Researcher: The target is a putative bacterial transposase.

Target sequence: MEFDSNAHSVFLLNYHLILVVKYRRKVFDDTISERAKEIFSRIAPNYNISLQEWGHDEDHVHILFSAHPKTAISKFINAYKSASSRLLKKEYPSIREKLWKEQFWSQSFCLLTTGGAPLEIVKEYIQTQGQR

Starting nanobody, numbered sequentially along the chain: EVQLVESGGGLVQPGRSLTLSCAASGFISSISWEGWYRQAPGKQRELVAAISSKSTTYADSVKGRFTISRDNAKNSIYLQMNSLRPEDTALYYCARFQLVGDDDWEAYWGQGTQVTVSS

Here is the predicted structure of the unmutated complex.
């Protein structure tokens, strides 16, 4: 016995994530963005993360996703950044010409909770501790 | 720095409508998240609606009744609140999260505007 009322609402949290290309290099078109979205969707289930909405501009992606309360979101973001950077550069060589020193993603990102039970903003800013 | 000023709160009867506005001044980045949050007495602050250049999202409790919009020329966001209910009574805050420079995310909050829905 536990919760006959709303078990699903207790298990999922909603997030908005913005990832920005380093130095705002304009690498995304619709094709590259769709592939970046596919990579996200392939990796996300391993972390109990479900993609809800995806958008892009030339130099960033805007992502709405849901996650289990105990999900290691920072680990997921790092895994996604690593996989997407490697795969996109391999599959779309023109991206390398647009990047500075082959650096794809900015190290910082914006992550906000967007709903769920009385959750405060989990994290408003994330800056890397190892400044380059 | 950025300053956010909310307006449009007030006392309204259930079932009526209200429009909140939030004007941003100062340095405004093109990469941002903006939204409305609310906090009722004794409750945690919760997201009501958020907007970015590509998408909007809403708390389940307000879907279909509230609409967020943005006027880029005025650096303003709005919350159209229809079919108001007593449980919508809260202090409503706008928030802006923006990228400054290459790696610096900044967060700004307004002072809040009170919405009271009562007979």
């Amino acid at each position: 016995m536990e919760f006959d009322s709303n078990a699903h609402s207790v298990f999922l949290l909603n997030y908005h994530l913005i990832l920005v290309v380093k130095y705002r290099r304009k690498v995304f078109d619709d094709t590259i963005s769709e592939r970046a979205k596919e990579i996200f969707s392939r990796i996300a289930p391993n972390y109990n993360i479900s993609l809800q909405e995806w958008g892009h501009d030339e130099d960033h992606v805007h992502i709405l996703f849901s996650a289990h309360p105990k999900t290691a979101i920072s680990k997921f973001i790092n895994a996604y950044k690593s996989a997407s950077s490697r795969l996109l550069k391999k599959e779309y060589p023109s991206i390398r010409e647009k990047l500075w020193k082959e650096q794809f993603w900015s190290q910082s990102f914006c992550l906000l909770t967007t709903g769920g039970a009385p959750l405060e903003i989990v994290k408003e800013y994330i800056q890397t501790q190892g400044q380059r | 720095e950025v300053q956010l000023v909310e307006s449009g709160g007030g006392l309204v009867q259930p079932g009526r409508s209200l429009t909140l506005s939030c004007a941003a001044s100062g340095f405004i980045s093109s990469i941002s998240w903006e939204g409305w949050y609310r906090q009722a007495p004794g409750k945690q602050r919760e997201l009501v609606a958020a907007i970015s250049s590509k998408s909007t999202t809403y708390a389940d409790s307000v879907k279909g009744r509230f609409t967020i919009s943005r006027d880029n020329a005025k650096n303003s966001i709005y919350l159209q609140m229809n079919s108001l209910r007593p449980e919508d009574t809260a202090l409503y805050y706008c928030a802006r999260f923006q990228l400054v420079g290459d790696d610096d995310w900044e967060a700004y909050w307004g002072q809040g505007t009170q919405v009271t829905v009562s007979s």

Modeller: Every structure and outcome here is computed rather than measured.

Researcher: What does W33I/T56R do to the binder?

Modeller: The predicted effect is positive, and this becomes the template. In CDR1, Ile33 keeps tryptophan's contacts with target His16 and Leu112 and trades His62 for Ile18 and Cys110, plausibly suiting that hydrophobic patch. In CDR2, Arg56 only grazes the target. The pose also shifts, and neither mutation can take sole credit.

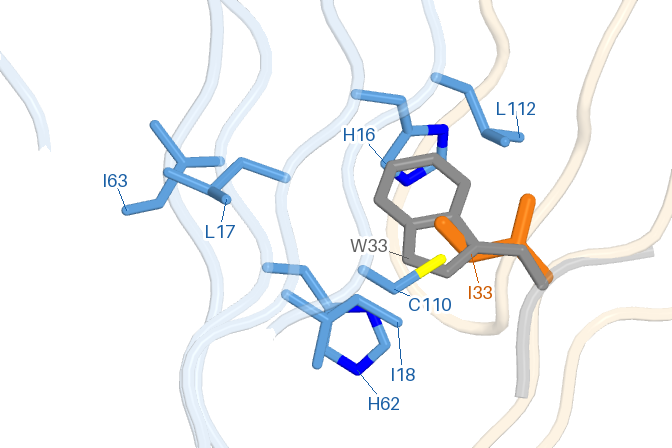
W33I beside target His16, Ile18, Cys110 and Leu112, with the old side chain gray, the new orange and target residues blue. Each close-up shows one of several predicted models, with close polar atoms joined by dashes; the text follows the consensus of the predictions, so the two can differ.

Researcher: What about W105I in CDR3?

Modeller: Its predicted effect is negative, so Trp105 stays. The tryptophan spreads across target Ile18, Ser108, Phe109 and Cys110, whereas isoleucine reaches only Cys110. A broad ring probably covers these strands in a way a short branched chain cannot.

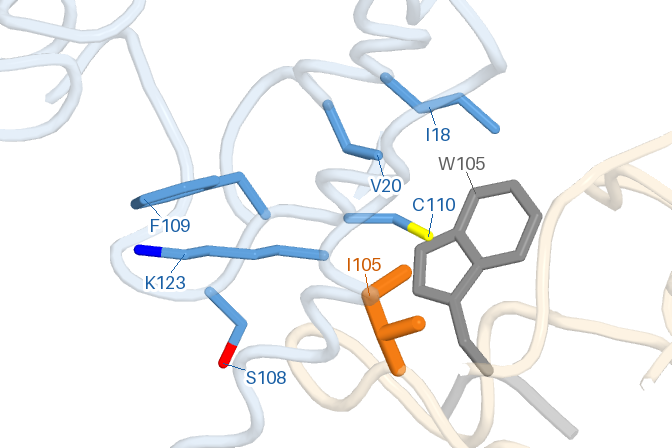
W105I with target Ile18, Ser108, Phe109 and Cys110.

Researcher: And S52V in CDR2?

Modeller: The prediction is neutral, leaving the template unchanged. Serine hydrogen-bonds to target His16 and His62, while valine rests against both. That packing, with new hydrogen bonds elsewhere, may offset what is lost.

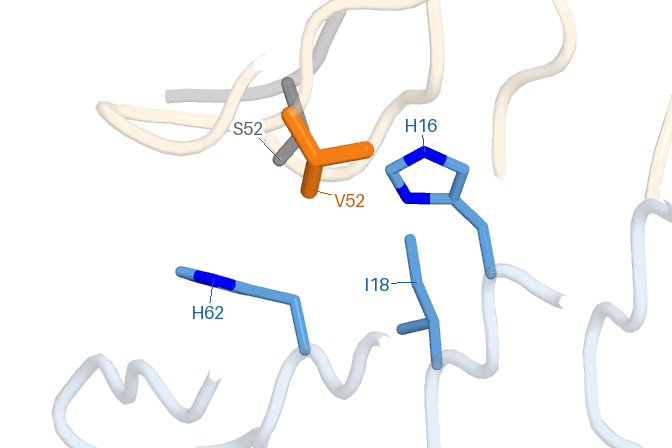
S52V with target His16, Ile18 and His62.

Researcher: How does I31S/S53T fare?

Modeller: It has a negative predicted effect and is dropped. Binder Ile31 lies against target Ile18, Val20, Arg24 and His60; serine keeps only Arg24 of these. The pose moves, and Ser31 and Thr53 hydrogen-bond to target Asp59 and Asp57 respectively, apparently without repaying the lost hydrophobic contact.

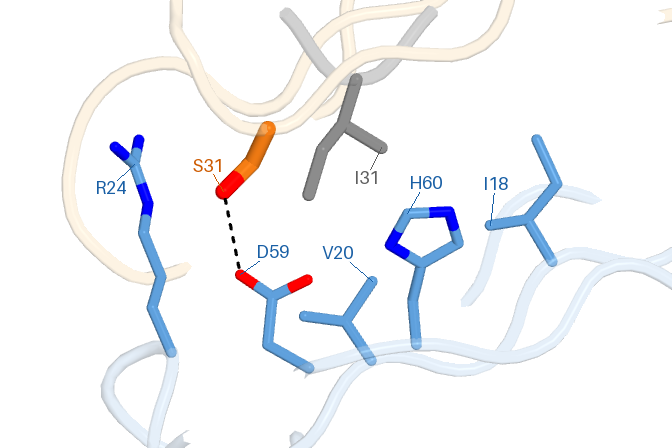
I31S with target Ile18, Val20, Arg24, Asp59 and His60.

Researcher: What happens with I51L/S52R/T57R, all in CDR2?

Modeller: The predicted effect is negative, and the template stands. Arg57 forms a salt bridge with target Glu53, but both arginines give up hydrogen bonds to target His16, and Arg52 also loses one to His62. Long cationic chains may fit poorly here, though Leu51, with no steady contact, could contribute too.

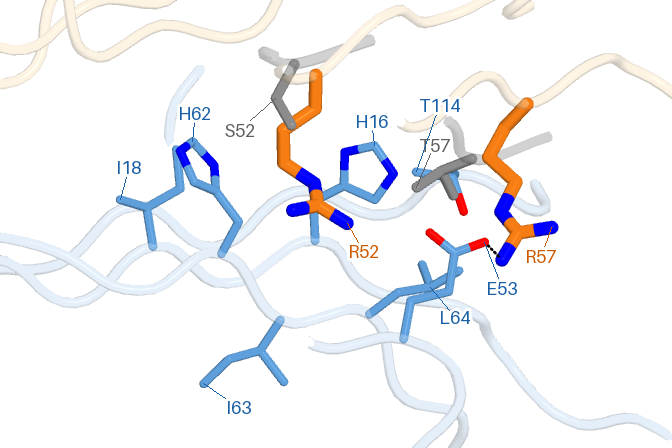
S52R/T57R with target His16, Glu53, His62 and Leu64.

Researcher: And S32Y/S52D/T57S?

Modeller: This trial's predicted effect is positive, making it the template. Asp52 and Ser57 both keep hydrogen bonds to target His16, while Tyr32 only brushes the surface. Binder Ala50 now meets His16 too, and framework Leu47 gains a backbone hydrogen bond with target Gly115. Short polar residues may let the binder settle closer, but no mutation is isolated.

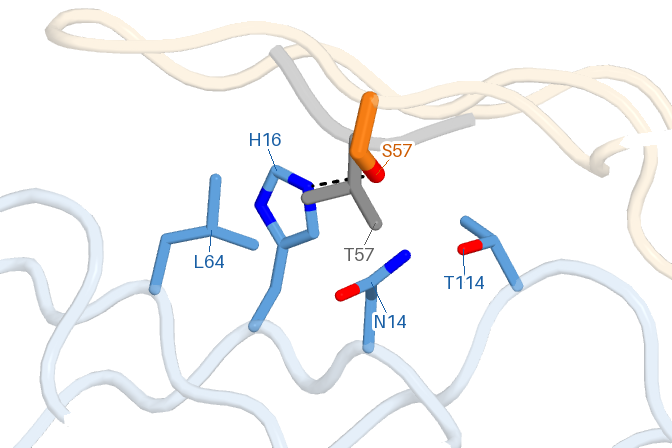
T57S with target Asn14, His16, Leu64 and Thr114.

Researcher: What does D102E do in CDR3?

Modeller: Essentially no effect is predicted, so Asp102 remains. Either acid lies against target Tyr23. The backbone hydrogen bond to target Ser106 disappears, along with some contacts elsewhere, and the contacts don't explain why this costs so little.

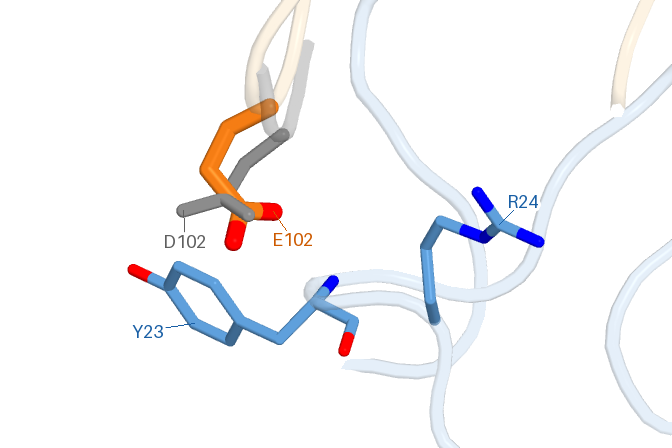
D102E with target Tyr23 and Arg24.

Researcher: How about S53I/S55G/S57A?

Modeller: Negative in predicted effect, so the serines stay. Ile53 loses the hydrogen bond to target His62, Ala57 loses the one to target His16, and Gly55 makes only faint contact. Removing these hydroxyls probably deprives the histidines of partners, and glycine may also loosen the loop.

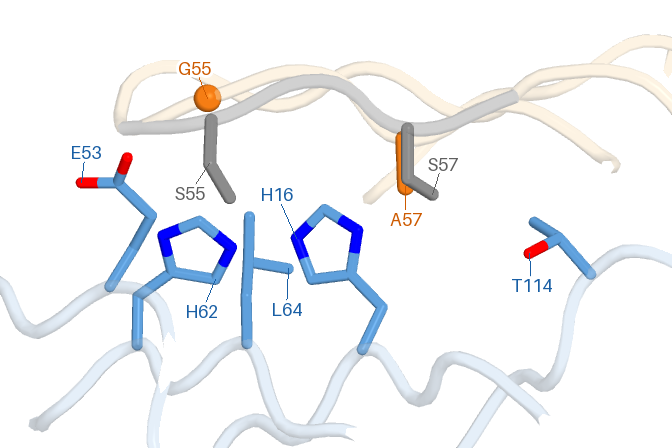
S55G/S57A with target His16, Glu53, His62 and Thr114.

Researcher: What comes of D52H/D103H/W105Y?

Modeller: A strongly negative predicted effect, and the template holds. His103 keeps its backbone hydrogen bond to target Ser108 but loses aspartate's side-chain bonds. Tyr105 retains target Phe109 and Cys110 while losing Ile18, Ser108 and Ile121. His52 bonds to target His60 instead of His16. Weakening two CDR3 anchors together may explain the size of the drop.

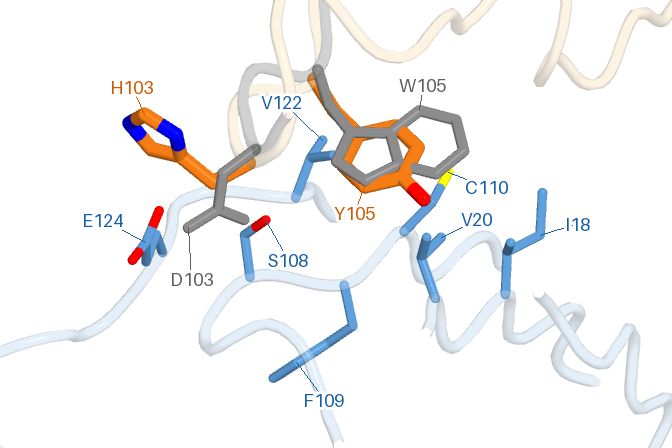
D103H/W105Y with target Ile18, Ser108, Phe109 and Cys110.

Researcher: And R56S/F97E?

Modeller: The predicted effect is negative, so neither is kept. In CDR3, Phe97 covers target Leu112 and Ile121; in a shifted pose, glutamate instead touches target Cys110 and pairs with Lys123. That salt bridge may be a poor exchange for hydrophobic cover. Binder position 56 stays marginal.

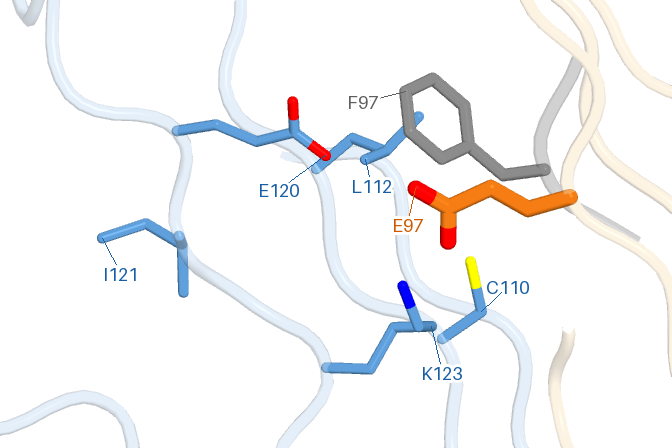
F97E with target Cys110, Leu112, Ile121 and Lys123.

Researcher: What about Y58H/F97E/W105Y?

Modeller: Here the predicted effect is strongly negative, and the variant is discarded. It cannot be placed reliably on the target, so its contacts are unknown. Binder Tyr58 only skims target Thr114 in the template, making lost packing from Phe97 and Trp105 the likelier cause.

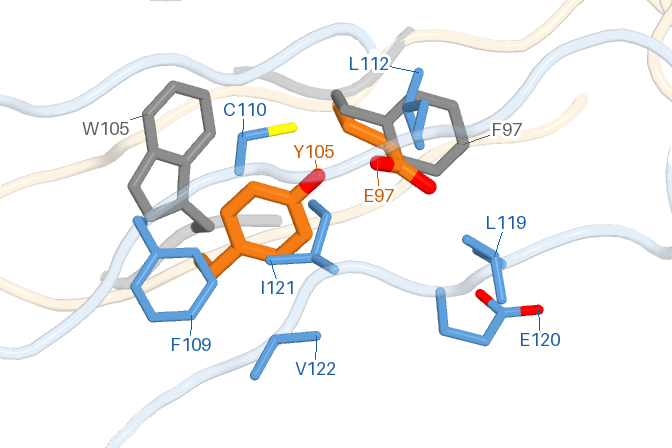
F97E/W105Y laid onto the template's pose, with target Phe109, Cys110, Leu112 and Ile121.

Researcher: How does S30R/I33S turn out in CDR1?

Modeller: Its predicted effect is negative; the template is unchanged. Arg30 gains a salt bridge to target Asp59, and Ser33 hydrogen-bonds to target His16. However, isoleucine's packing against target Ile18, Cys110 and Leu112 is gone, which suggests that patch prefers a nonpolar partner.

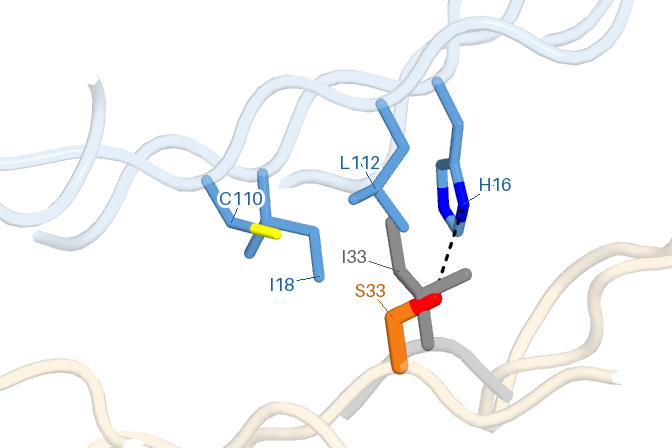
I33S with target His16, Ile18, Cys110 and Leu112.

Researcher: And R56Y/S57T/F97Y?

Modeller: The predicted effect is negative, so it is set aside. Tyr56 and Thr57 reproduce the old contacts, and Tyr97 adds target Cys110 to Leu112 and Ile121. Binder Leu47 loses its bond to target Gly115, and Ala50 leaves target His16, but D102E tolerates those same losses. The contacts offer no clear explanation.

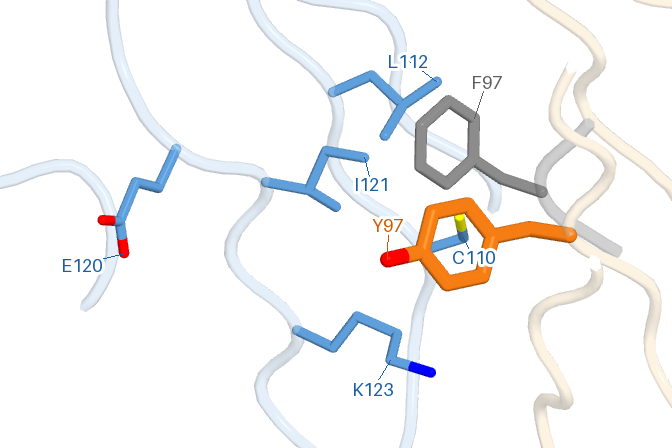
F97Y with target Cys110, Leu112 and Ile121.

Researcher: What does D52L do?

Modeller: It is predicted to be neutral, and Asp52 stays. Leucine gives up the hydrogen bond to target His16, keeps His62 and reaches Ile18. As with valine, nonpolar contact seems able to substitute for hydrogen bonding here.

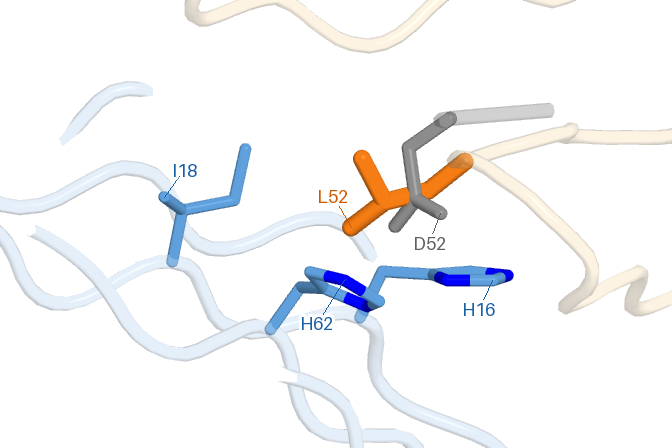
D52L with target His16, Ile18 and His62.

Researcher: What about F97H?

Modeller: The predicted effect is positive, and His97 enters the template. It keeps target Leu112 and exchanges Ile121 for Cys110, while binder Asp103 gains a salt bridge to target Lys22. Some contacts elsewhere lapse, but the smaller ring may let CDR3 seat more favorably.

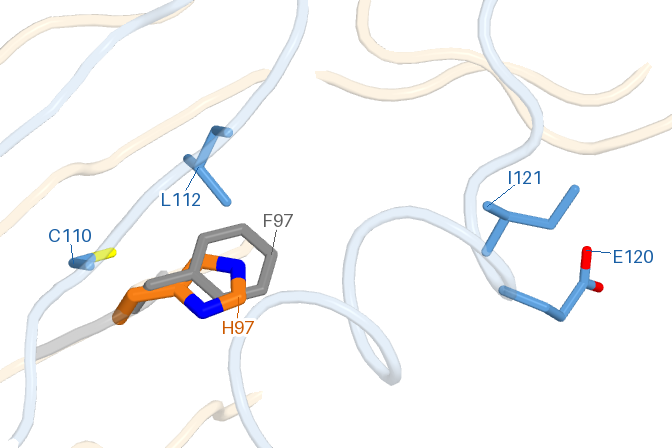
F97H with target Cys110, Leu112 and Ile121.

Researcher: How does S30A/D103G fare?

Modeller: This pair has a negative predicted effect and is not kept. Ala30 loses serine's hydrogen bond to target Arg24. Gly103 retains a backbone bond to target Ser108 but loses the Lys22 salt bridge and the side-chain bonds to Ser106 and Ser108. Either polar loss could matter.

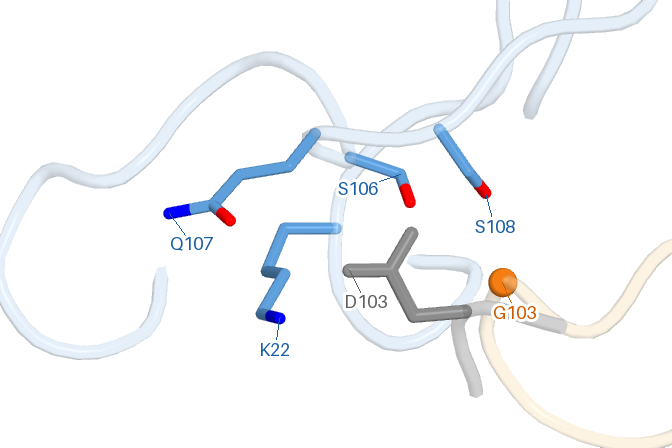
D103G with target Lys22, Ser106 and Ser108.

Researcher: And L99W/D103S?

Modeller: The predicted effect is negative, so the template stands. Trp99 keeps leucine's contact with target Val20 and adds Ser106, but Ser103 holds only the backbone bond to target Ser108. A hydroxyl apparently cannot replace the carboxylate, although tryptophan's bulk may also contribute.

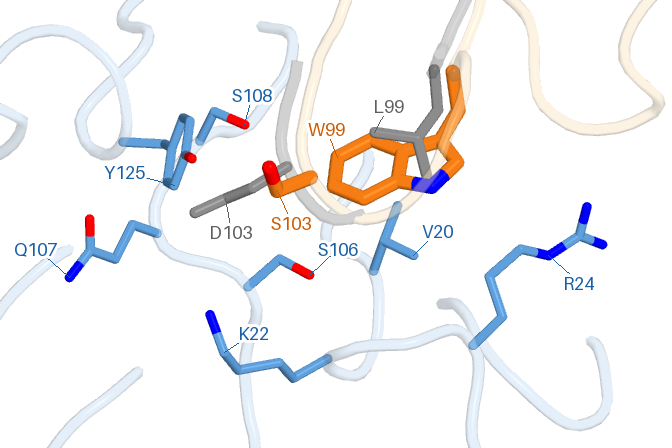
L99W/D103S with target Val20, Lys22, Ser106 and Ser108.

Researcher: Which design is best overall?

Modeller: The one carrying S32Y/W33I/S52D/T56R/T57S/F97H. It is predicted to be far better than the start, with a confidently modelled interface.

Final sequence: EVQLVESGGGLVQPGRSLTLSCAASGFISSIYIEGWYRQAPGKQRELVAAIDSKSRSYADSVKGRFTISRDNAKNSIYLQMNSLRPEDTALYYCARHQLVGDDDWEAYWGQGTQVTVSS

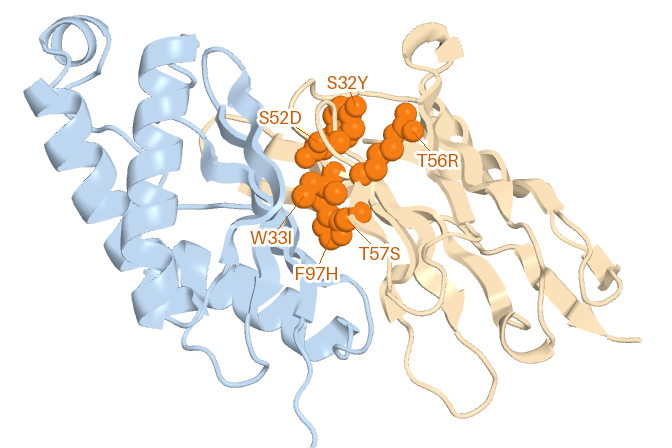
The final complex, with the target pale blue, the binder pale orange and side chains differing from the start as orange spheres.

Researcher: What does this target want from a binder?

Modeller: The predictions favor hydrophobic cover of its strands: binder Ile31 over target Val20, Ile33 over target Ile18, Cys110 and Leu112, and Trp105 across target Ile18, Phe109 and Cys110. At binder position 97 they favor histidine's compact ring. Among polar contacts, they favor Asp103 facing target Lys22, Ser106 and Ser108, and serines at binder positions 53 and 57 facing target His62 and His16. Of these preferences, only Trp105 and His97 rest on single mutations.

Binder position 52 accepts serine, aspartate, valine or leucine, and 102 takes either acid. The predictions discourage shrinking Trp105 and, judging from combined mutations, replacing Asp103 or placing serine at 31 or 33, arginine or histidine at 52, or glutamate or tyrosine at 97. They also disfavor trading established hydrophobic packing for a new salt bridge.